The target is a DUF1330 domain-containing protein from Rhodobacterales: MTATVIALVTLREDQQLALSEYLRVTEPLLKKAGGRVVKRFEINEVIVGHRPARSVVIVEYPDRAAVDSVFESPEYKGIIPVRDIAFADYHVSIVET

The starting antibody Fv, with VH and VL each numbered sequentially: VH: EVQLVQSGAEVKKPGESLKISCKGSGYNFARSNVGWVRQMPGKGLEWMGMINVESSETRYSPSFQGQVTISADKSITTAYLQWSSLKASDTAMYYCARTPILRDGQTMDPWGQGTLVTVSS VL: DIVMTQTPLSSPVTLGQPASISCRSSQSLLSWLLVEELSWLQQRPGQPPRLLIYKASSRASGVPDRFSGSGAGTDFTLKISRVEAEDVGVYYCMQAYQPPWTFGGGTKVEIK

The predicted pose of the binder on its target:
């Protein structure tokens, strides 16, 4: 069963080096797991409530186990401190399709 | 207005030390990154490295690691590029630049006017 | 290191005619976050570089709309729709996706 993941992210403006390292580590993890980015949105205007994020990224994985193989991996856990520098806000959820 | 003003041209001999400066104004220097770029005579641009002013973290291109020191002083909004022992091959124009804002911010601007360093015996 | 290859090395252009400059990266600059740190710089004779385009296609402040950037992944293009005399200079692409950040070799635009 395909698992769809939504990432709600806000980059920290002055942290290009941390972002580069995060992407270097996470890109092969997504590829190995069969993850495929299907869409990215920029949130331009908030109509109701507070801004949830600057950007939304939608990723499809073959199944839930593939999602877990990324986010539970030692490589991902090891890069969390760099992620926390690179992003002002970072949330990843599985959504119902 | 946002500006980066570099120290003046230098004429040096091999083996001498040198520290050139890049003073920022018109923006929050302490929350910024400053990069250094070399342009050898008649050649293209080479990224030397950068400093995150807030954290003092530096990154160097491998070609420049151990060859130069990048630093900054928040209190006078100034970044530095420094050699302990110049070589004739260090003859070049050196630019500082504020690095691009990744998202929703202003574009990278400005570049400094450049500092010409001439090293000859 | 990511190698950035620009073509052509020189682009002589008749005033008012278009110019097109290509930049190819040795690896994809497209990530799972779809963030591309590909910039185009202009260096007029005797001047420091200035930013024209960031994130592959966004024009920097004060840059005329005759400049446009396009492309993704490994292949990027800068276009000048109608070259003016003030556009003479050298144009560089630059990636800030993965350190060390690297520049293309430059493309000289000149009036023929």
């Amino acid at each position: 069963m395909t698992a769809t993941v939504i990432a709600l992210v806000t980059l920290r403006e002055d942290q290009q080096l941390a972002l580069s390292e995060y992407l270097r580590v996470t890109e092969p993890l997504l590829k190995k797991a069969g993850g495929r980015v299907v869409k990215r949105f920029e949130i331009n205007e908030v109509i109701v409530g507070h801004r949830p994020a600057r950007s939304v990224v939608i990723v499809e994985y073959p199944d839930r186990a593939a999602v877990d193989s990324v986010f539970e991996s030692p490589e991902y856990k090891g890069i969390i401190p760099v992620r926390d520098i690179a992003f002002a806000d970072y949330h990843v959820s599985i959504v119902e399709t | 207005e946002v500006q980066l003003v570099q120290s003046g041209a230098e004429v040096k001999k091999p083996g001498e030390s040198l520290k050139i400066s890049c003073k920022g104004s018109g923006y929050n220097f302490a929350r910024s990154n400053v990069g250094w770029v070399r342009q050898m005579p008649g050649k293209g641009l080479e990224w030397m490295g950068m400093i995150n002013v807030e954290s003092s973290e530096t990154r160097y291109s491998p070609s420049f690691q151990g060859q130069v020191t990048i630093s900054a002083d928040k209190s006078i909004t100034t970044a530095y590029l420094q050699w302990s022992s110049l070589k004739a091959s260090d003859t070049a124009m050196y630019y500082c630049a504020r690095t691009p804002i990744l998202r929703d911010g202003q574009t990278m601007d400005p570049w400094g006017q450049g500092t010409l360093v001439t090293v000859s015996s | 290191d990511i190698v950035m290859t620009q073509t052509p090395l020189s682009s002589p252009v008749t005033l008012g005619q278009p110019a097109s400059i290509s930049c190819r990266s040795s690896q994809s600059l497209l990530s799972w976050l779809l963030v591309e740190e590909l910039s185009w710089l202009q260096q007029r004779p005797g001047q420091p570089p200035r930013l024209l385009i960031y994130k592959a296609s966004s024009r920097a402040s004060g840059v005329p709309d005759r400049f446009s950037g396009s492309g993704a992944g490994t292949d990027f293009t800068l276009k000048i729709s109608r070259v003016e005399a003030e556009d003479v200079g050298v144009y560089y692409c630059m990636q800030a996706y993965q350190p060390p950040w690297t520049f293309g070799g430059g493309t000289k635009v000149e009036i023929k």

All structures and binding outcomes here are computational predictions, and none has been measured.

## Step 1: VH N52Y and L102M, VL A96H

VH Asn52 hydrogen-bonds to the backbone of target Asp14, VH Leu102 rests against target Gln16, and VL Ala96 grazes target Ser20. The variant with N52Y, L102M and A96H is predicted to bind more weakly than the incumbent, here the starting design. Its pose is uncertain, and although losing the asparagine's hydrogen bond may matter, no substitution can be singled out.

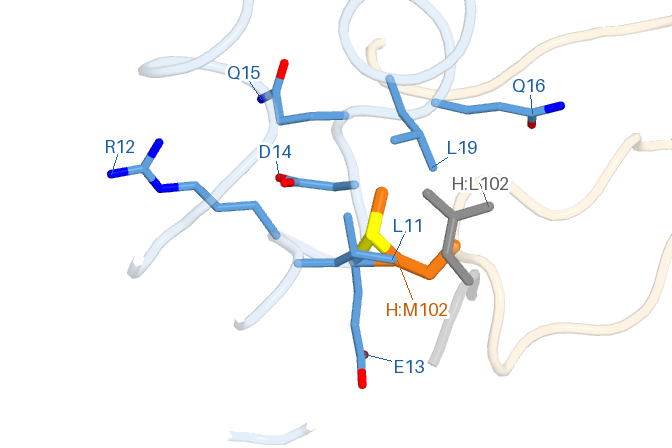
VH L102M near target Leu11, Gln16 and Leu19, with the old side chain gray, the new one orange and target residues blue. In every panel, a dashed line is a polar contact in that particular model; only those that persist from model to model count as bonds in the text.

## Step 2: VL W32F

In CDR-L1, Trp32 lies against target Tyr22, Glu27, Leu30 and Val59, hydrogen-bonding to Thr26 and, through its backbone, to Glu27. If the binder takes on W32F, engagement will likely be severely impaired. Phenylalanine cannot be placed reliably, but aromatic character alone appears insufficient without the indole's breadth and NH donor.

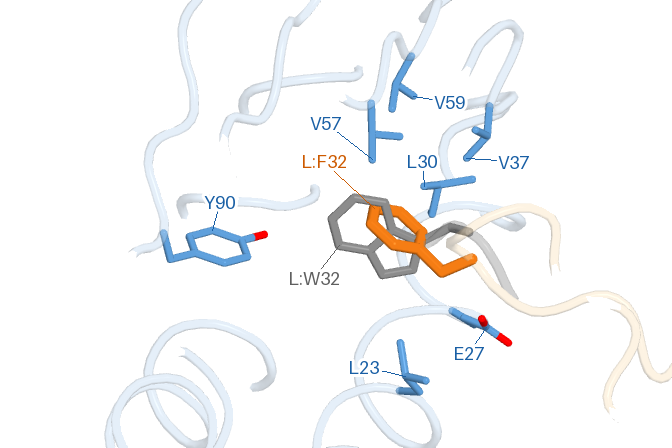
VL W32F among target Leu23, Glu27, Leu30 and Val59.

## Step 3: VH R103S

Arg103 in CDR-H3 leans on target Leu11. R103S is predicted to be unfavorable for binding. No dependable geometry emerges, though serine is probably too short to replace the arginine's aliphatic stem against a leucine.

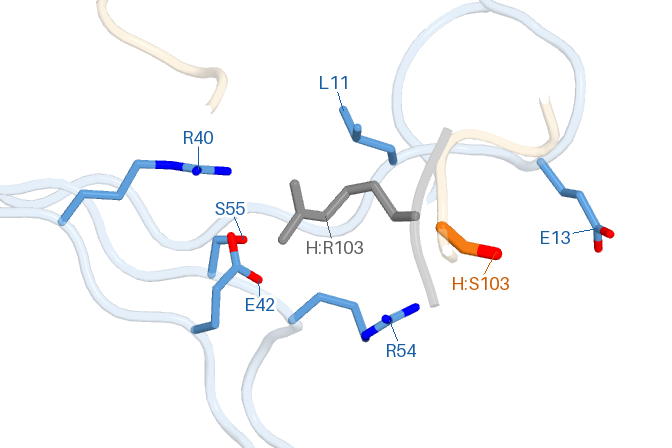
VH R103S near target Leu11, Arg40 and Glu42.

## Step 4: VL W101N

Trp101 in CDR-L3 covers target Gln16 and Leu17 at the start of a helix. W101N weakens predicted binding. The new contacts are unresolved, but a small polar amide would presumably leave the leucine less buried.

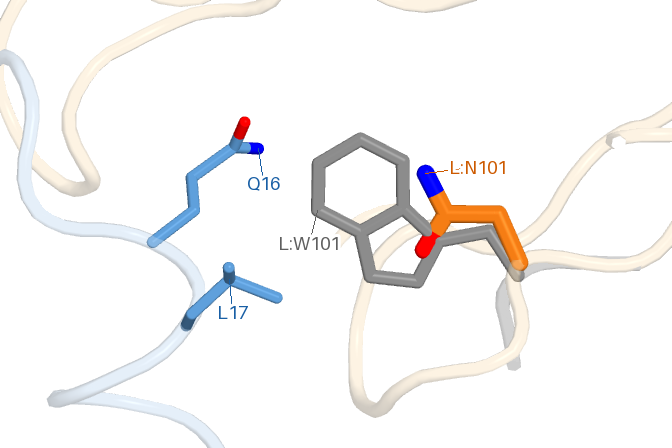
VL W101N overlaid on the earlier pose, beside target Gln16 and Leu17.

## Step 5: VL P99Q

P99Q replaces a CDR-L3 proline that sits against target Leu17 and Ser20. The binder's modelled grip loosens. With no trustworthy pose, I can only suggest that a flexible polar side chain suits this patch less than a nonpolar ring does.

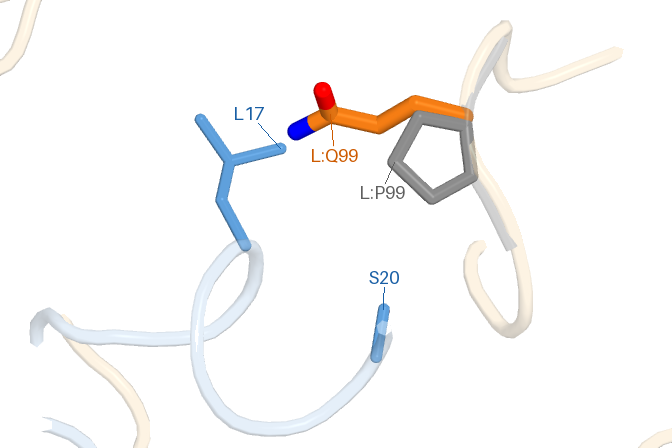
VL P99Q overlaid on the earlier pose, beside target Leu17 and Ser20.

## Step 6: VH R59W

Arg59 in CDR-H2 also meets target Leu17. Computationally, the binder carrying R59W binds less well than the incumbent. Where the indole settles is unclear; it may be unable to follow the leucine's surface as a flexible arginine can.

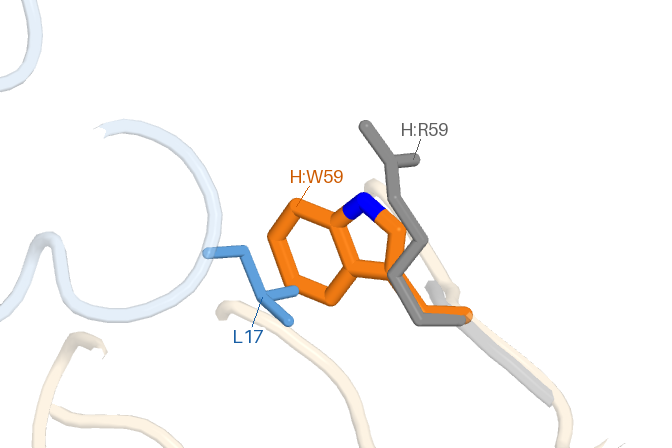
VH R59W overlaid on the earlier pose, beside target Leu17.

## Step 7: VL Y97L

Tyr97 in CDR-L3 hydrogen-bonds through its backbone to target Ser20. For the Y97L variant, predicted binding is weaker than the incumbent's. The pose is uncertain, and since leucine could offer the same backbone bond, the contacts do not explain the loss.

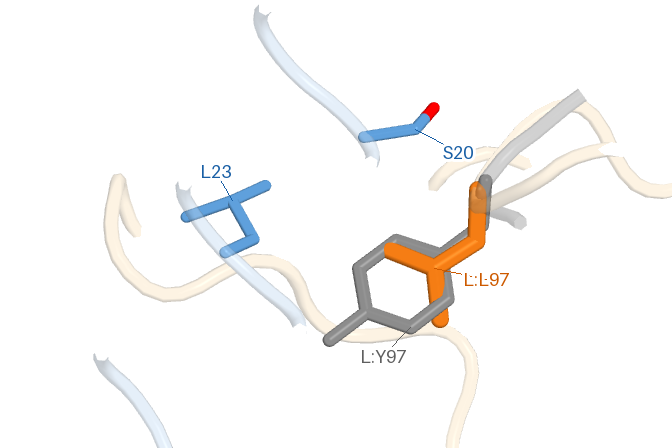
VL Y97L overlaid on the earlier pose, beside target Ser20 and Leu23.

## Step 8: VL S31V, L33Q and W101G

VL Ser31 touches target Leu23, VL Leu33 meets target Leu23 and Phe87, and VL Trp101 covers target Gln16 and Leu17. With S31V, L33Q and W101G together, engagement will likely be greatly impaired. The complex is poorly defined. Removing nonpolar surface from both CDR-L1 and CDR-L3 is a plausible cause, though the individual effects cannot be separated.

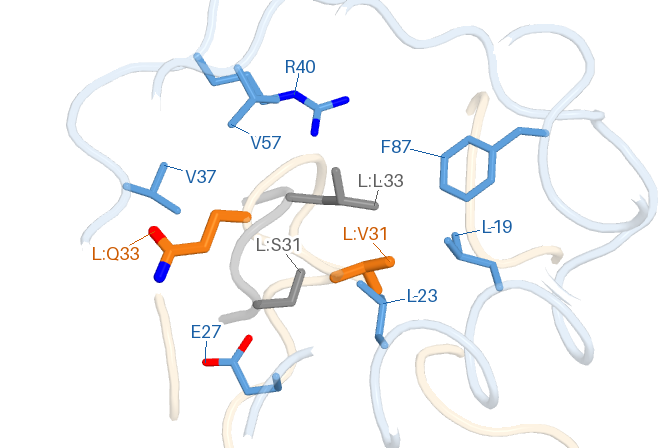
VL L33Q and S31V overlaid on the earlier pose, near target Leu19, Leu23 and Phe87.

## Step 9: VH R59P and L102I, VL Y97N

VH Arg59, VH Leu102 and VL Tyr97 contact target Leu17, Gln16 and Ser20, respectively. Combining R59P, L102I and Y97N is computed to be unfavorable for binding. No reliable arrangement results. Other substitutions at VH 59 and VL 97 are costly alone, so either position could contribute, while the isoleucine's effect remains unknown.

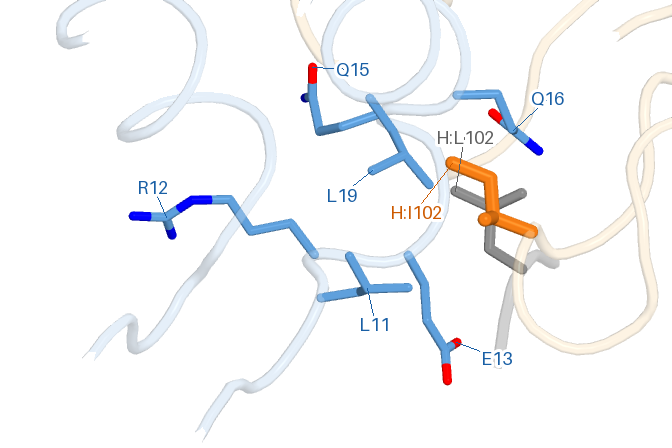
VH L102I near target Leu11, Gln16 and Leu19.

## Step 10: VL L33D

VL Leu33 occupies a hydrophobic patch formed by target Leu23 and Phe87. L33D sharply weakens predicted binding, so the starting design remains the incumbent. The aspartate's position is uncertain, but burying a carboxylate against these side chains would probably carry a heavy desolvation cost.

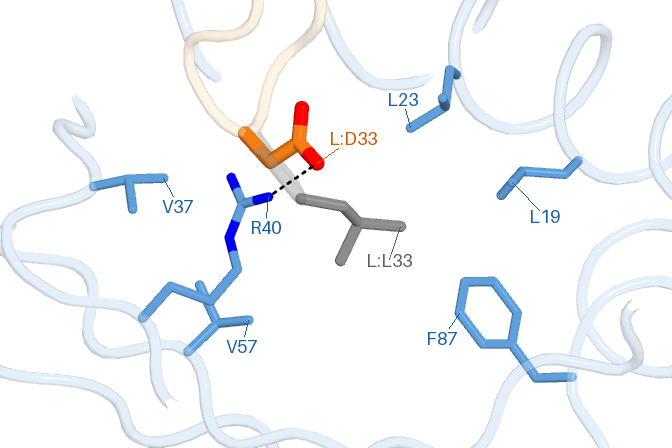
VL L33D near target Leu19, Leu23 and Phe87.

## Step 11: VH Q106M

Q106M alters a CDR-H3 glutamine that has no persistent contact with the target. The modelled grip tightens greatly, and this variant becomes the incumbent.

Met106 nestles against target Gln16 and Leu19. Methionine has roughly glutamine's reach but a nonpolar tip, which likely suits the leucine better. Nearby, the backbone of VH Thr99 gains a hydrogen bond to target Gln16. VH Asp104 gives up its packing and salt bridge with target Arg54, instead touching target Leu11 and hydrogen-bonding to Ser55, so some benefit may come from the loop reseating.

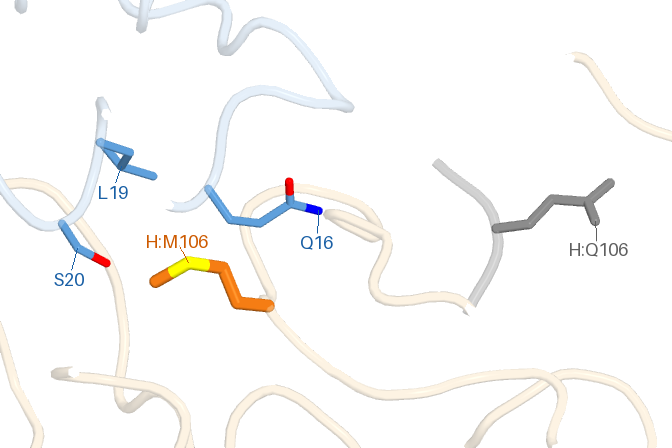
VH Q106M with the old binder overlaid on the new pose, beside target Gln16, Leu19 and Ser20.

## Step 12: VH R31P, VL W32V and P99E

In the new incumbent, VH Arg31 forms a salt bridge with target Asp14, although it lies near the like-charged target Arg12. VL Trp32 keeps its earlier contacts and adds a backbone hydrogen bond to target Arg40, while VL Pro99 touches target Ser20. Computationally, the binder carrying R31P, W32V and P99E binds far less well than the incumbent. Its contacts cannot be assigned. Given W32F, losing the indole is a reasonable suspect, but the other substitutions may add to the damage.

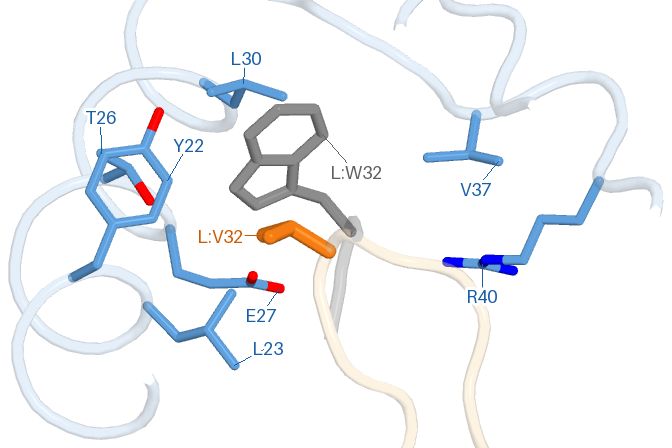
VL W32V overlaid on the earlier pose, among target Tyr22, Thr26, Glu27 and Leu30.

## Step 13: VH P100R

Pro100 in CDR-H3 only brushes target Glu13 and Gln16. The P100R variant's predicted binding is much stronger than the incumbent's, and the substitution is carried forward with Q106M.

Arg100 forms a salt bridge with Glu13 in the target's loop. Pairing that carboxylate is the likeliest explanation, though removing proline may also relax the backbone. VH Asn33 gains packing against target Asp14, and VL Tyr97 and Gln98 against target Leu23 and Ser20, respectively. Meanwhile, VH Glu57 loses contact with target Leu17, and VH Met106 with target Leu19.

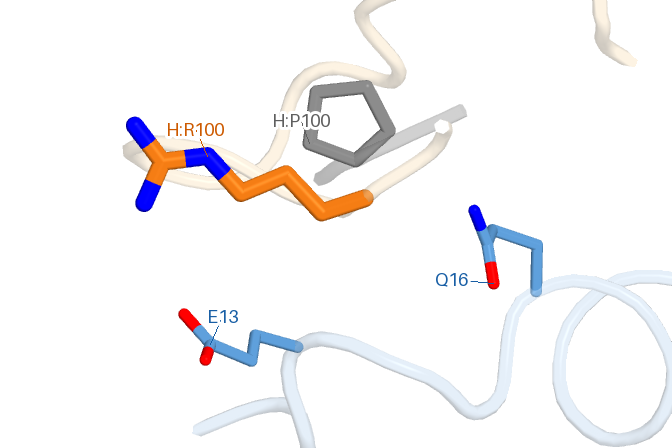
VH P100R beside target Glu13 and Gln16.

## Step 14: VL S31N, L34G and P99F

VL Ser31 touches target Leu23, VL Leu34 lies against target Leu11 and Leu19, and VL Pro99 now rests on target Leu17. If the binder takes on S31N, L34G and P99F, engagement will likely be enhanced, and all three pass into the incumbent.

Asn31 retains target Leu23, Gly34 skims target Val37, Arg40 and Val57, and Phe99 spans target Leu17 and Ser20. VH Asn33 shifts its packing from target Asp14 to Gln16, VH Glu57 regains target Leu17, and VH Ile101 reaches target Leu19. VL Trp32 loses its hydrogen bond to target Thr26 and its contact with Val59. The phenyl ring may supply nonpolar surface that glutamine and glutamate lack, and glycine may let CDR-L1 resettle, but none of these substitutions is tested alone.

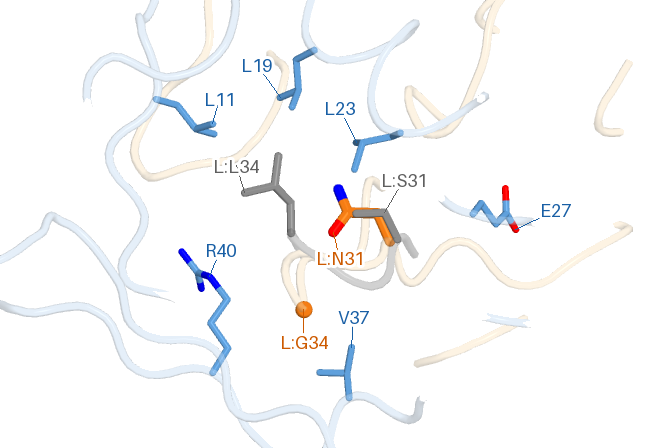
VL L34G and S31N near target Leu11, Leu19, Leu23, Val37 and Arg40.

## Step 15: VH S32D

Ser32 in CDR-H1 makes glancing contact with target Asp14. S32D is predicted to be strongly unfavorable for binding, and the incumbent stands. No convincing pose emerges, but repulsion from the target's acidic Glu13 and Asp14 is a likely cause.

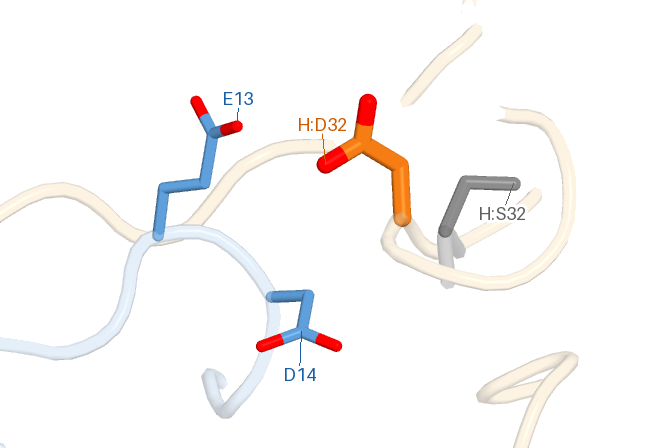
VH S32D overlaid on the earlier pose, beside target Glu13 and Asp14.

## What the predictions favor

The best design, ranked far above the start, carries VH P100R and Q106M with VL S31N, L34G and P99F: VH: EVQLVQSGAEVKKPGESLKISCKGSGYNFARSNVGWVRQMPGKGLEWMGMINVESSETRYSPSFQGQVTISADKSITTAYLQWSSLKASDTAMYYCARTRILRDGMTMDPWGQGTLVTVSS VL: DIVMTQTPLSSPVTLGQPASISCRSSQSLLNWLGVEELSWLQQRPGQPPRLLIYKASSRASGVPDRFSGSGAGTDFTLKISRVEAEDVGVYYCMQAYQFPWTFGGGTKVEIK

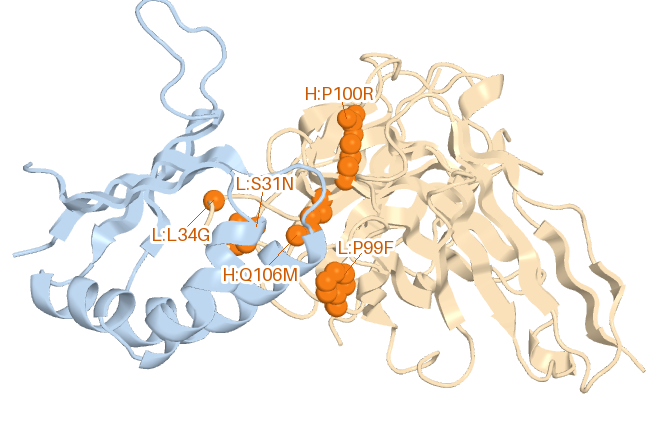
The whole final complex, with the target pale blue, the binder pale orange and side chains that differ from the start as orange spheres.

The predictions favor nonpolar coverage of the target's helical face and neighboring hydrophobic residues. That means tryptophan at VL 32 against target Glu27, Leu30 and Val37, leucine at VL 33 against target Leu11, Leu19 and Phe87, and methionine at VH 106 against target Gln16 and Leu19. Around target Leu17, they favor a long, flexible arginine at VH 59 and a nonpolar ring at VL 99. VH Arg103, VL Tyr97 and VL Trp101 are also worth keeping, judging from substitutions in the starting design.

The target's acidic loop appears to want positive charge and hydrogen-bond donors. VH Arg100 pairs with target Glu13 and VH Arg31 with target Asp14, whose backbone is held by VH Asn33 and Asn52. An acid fits where it has a partner, as VH Asp104 does in target Arg40.

The predictions argue most strongly against shrinking VL Trp32 and against placing a carboxylate on the hydrophobic patch at VL 33 or beside the acidic loop at VH 32.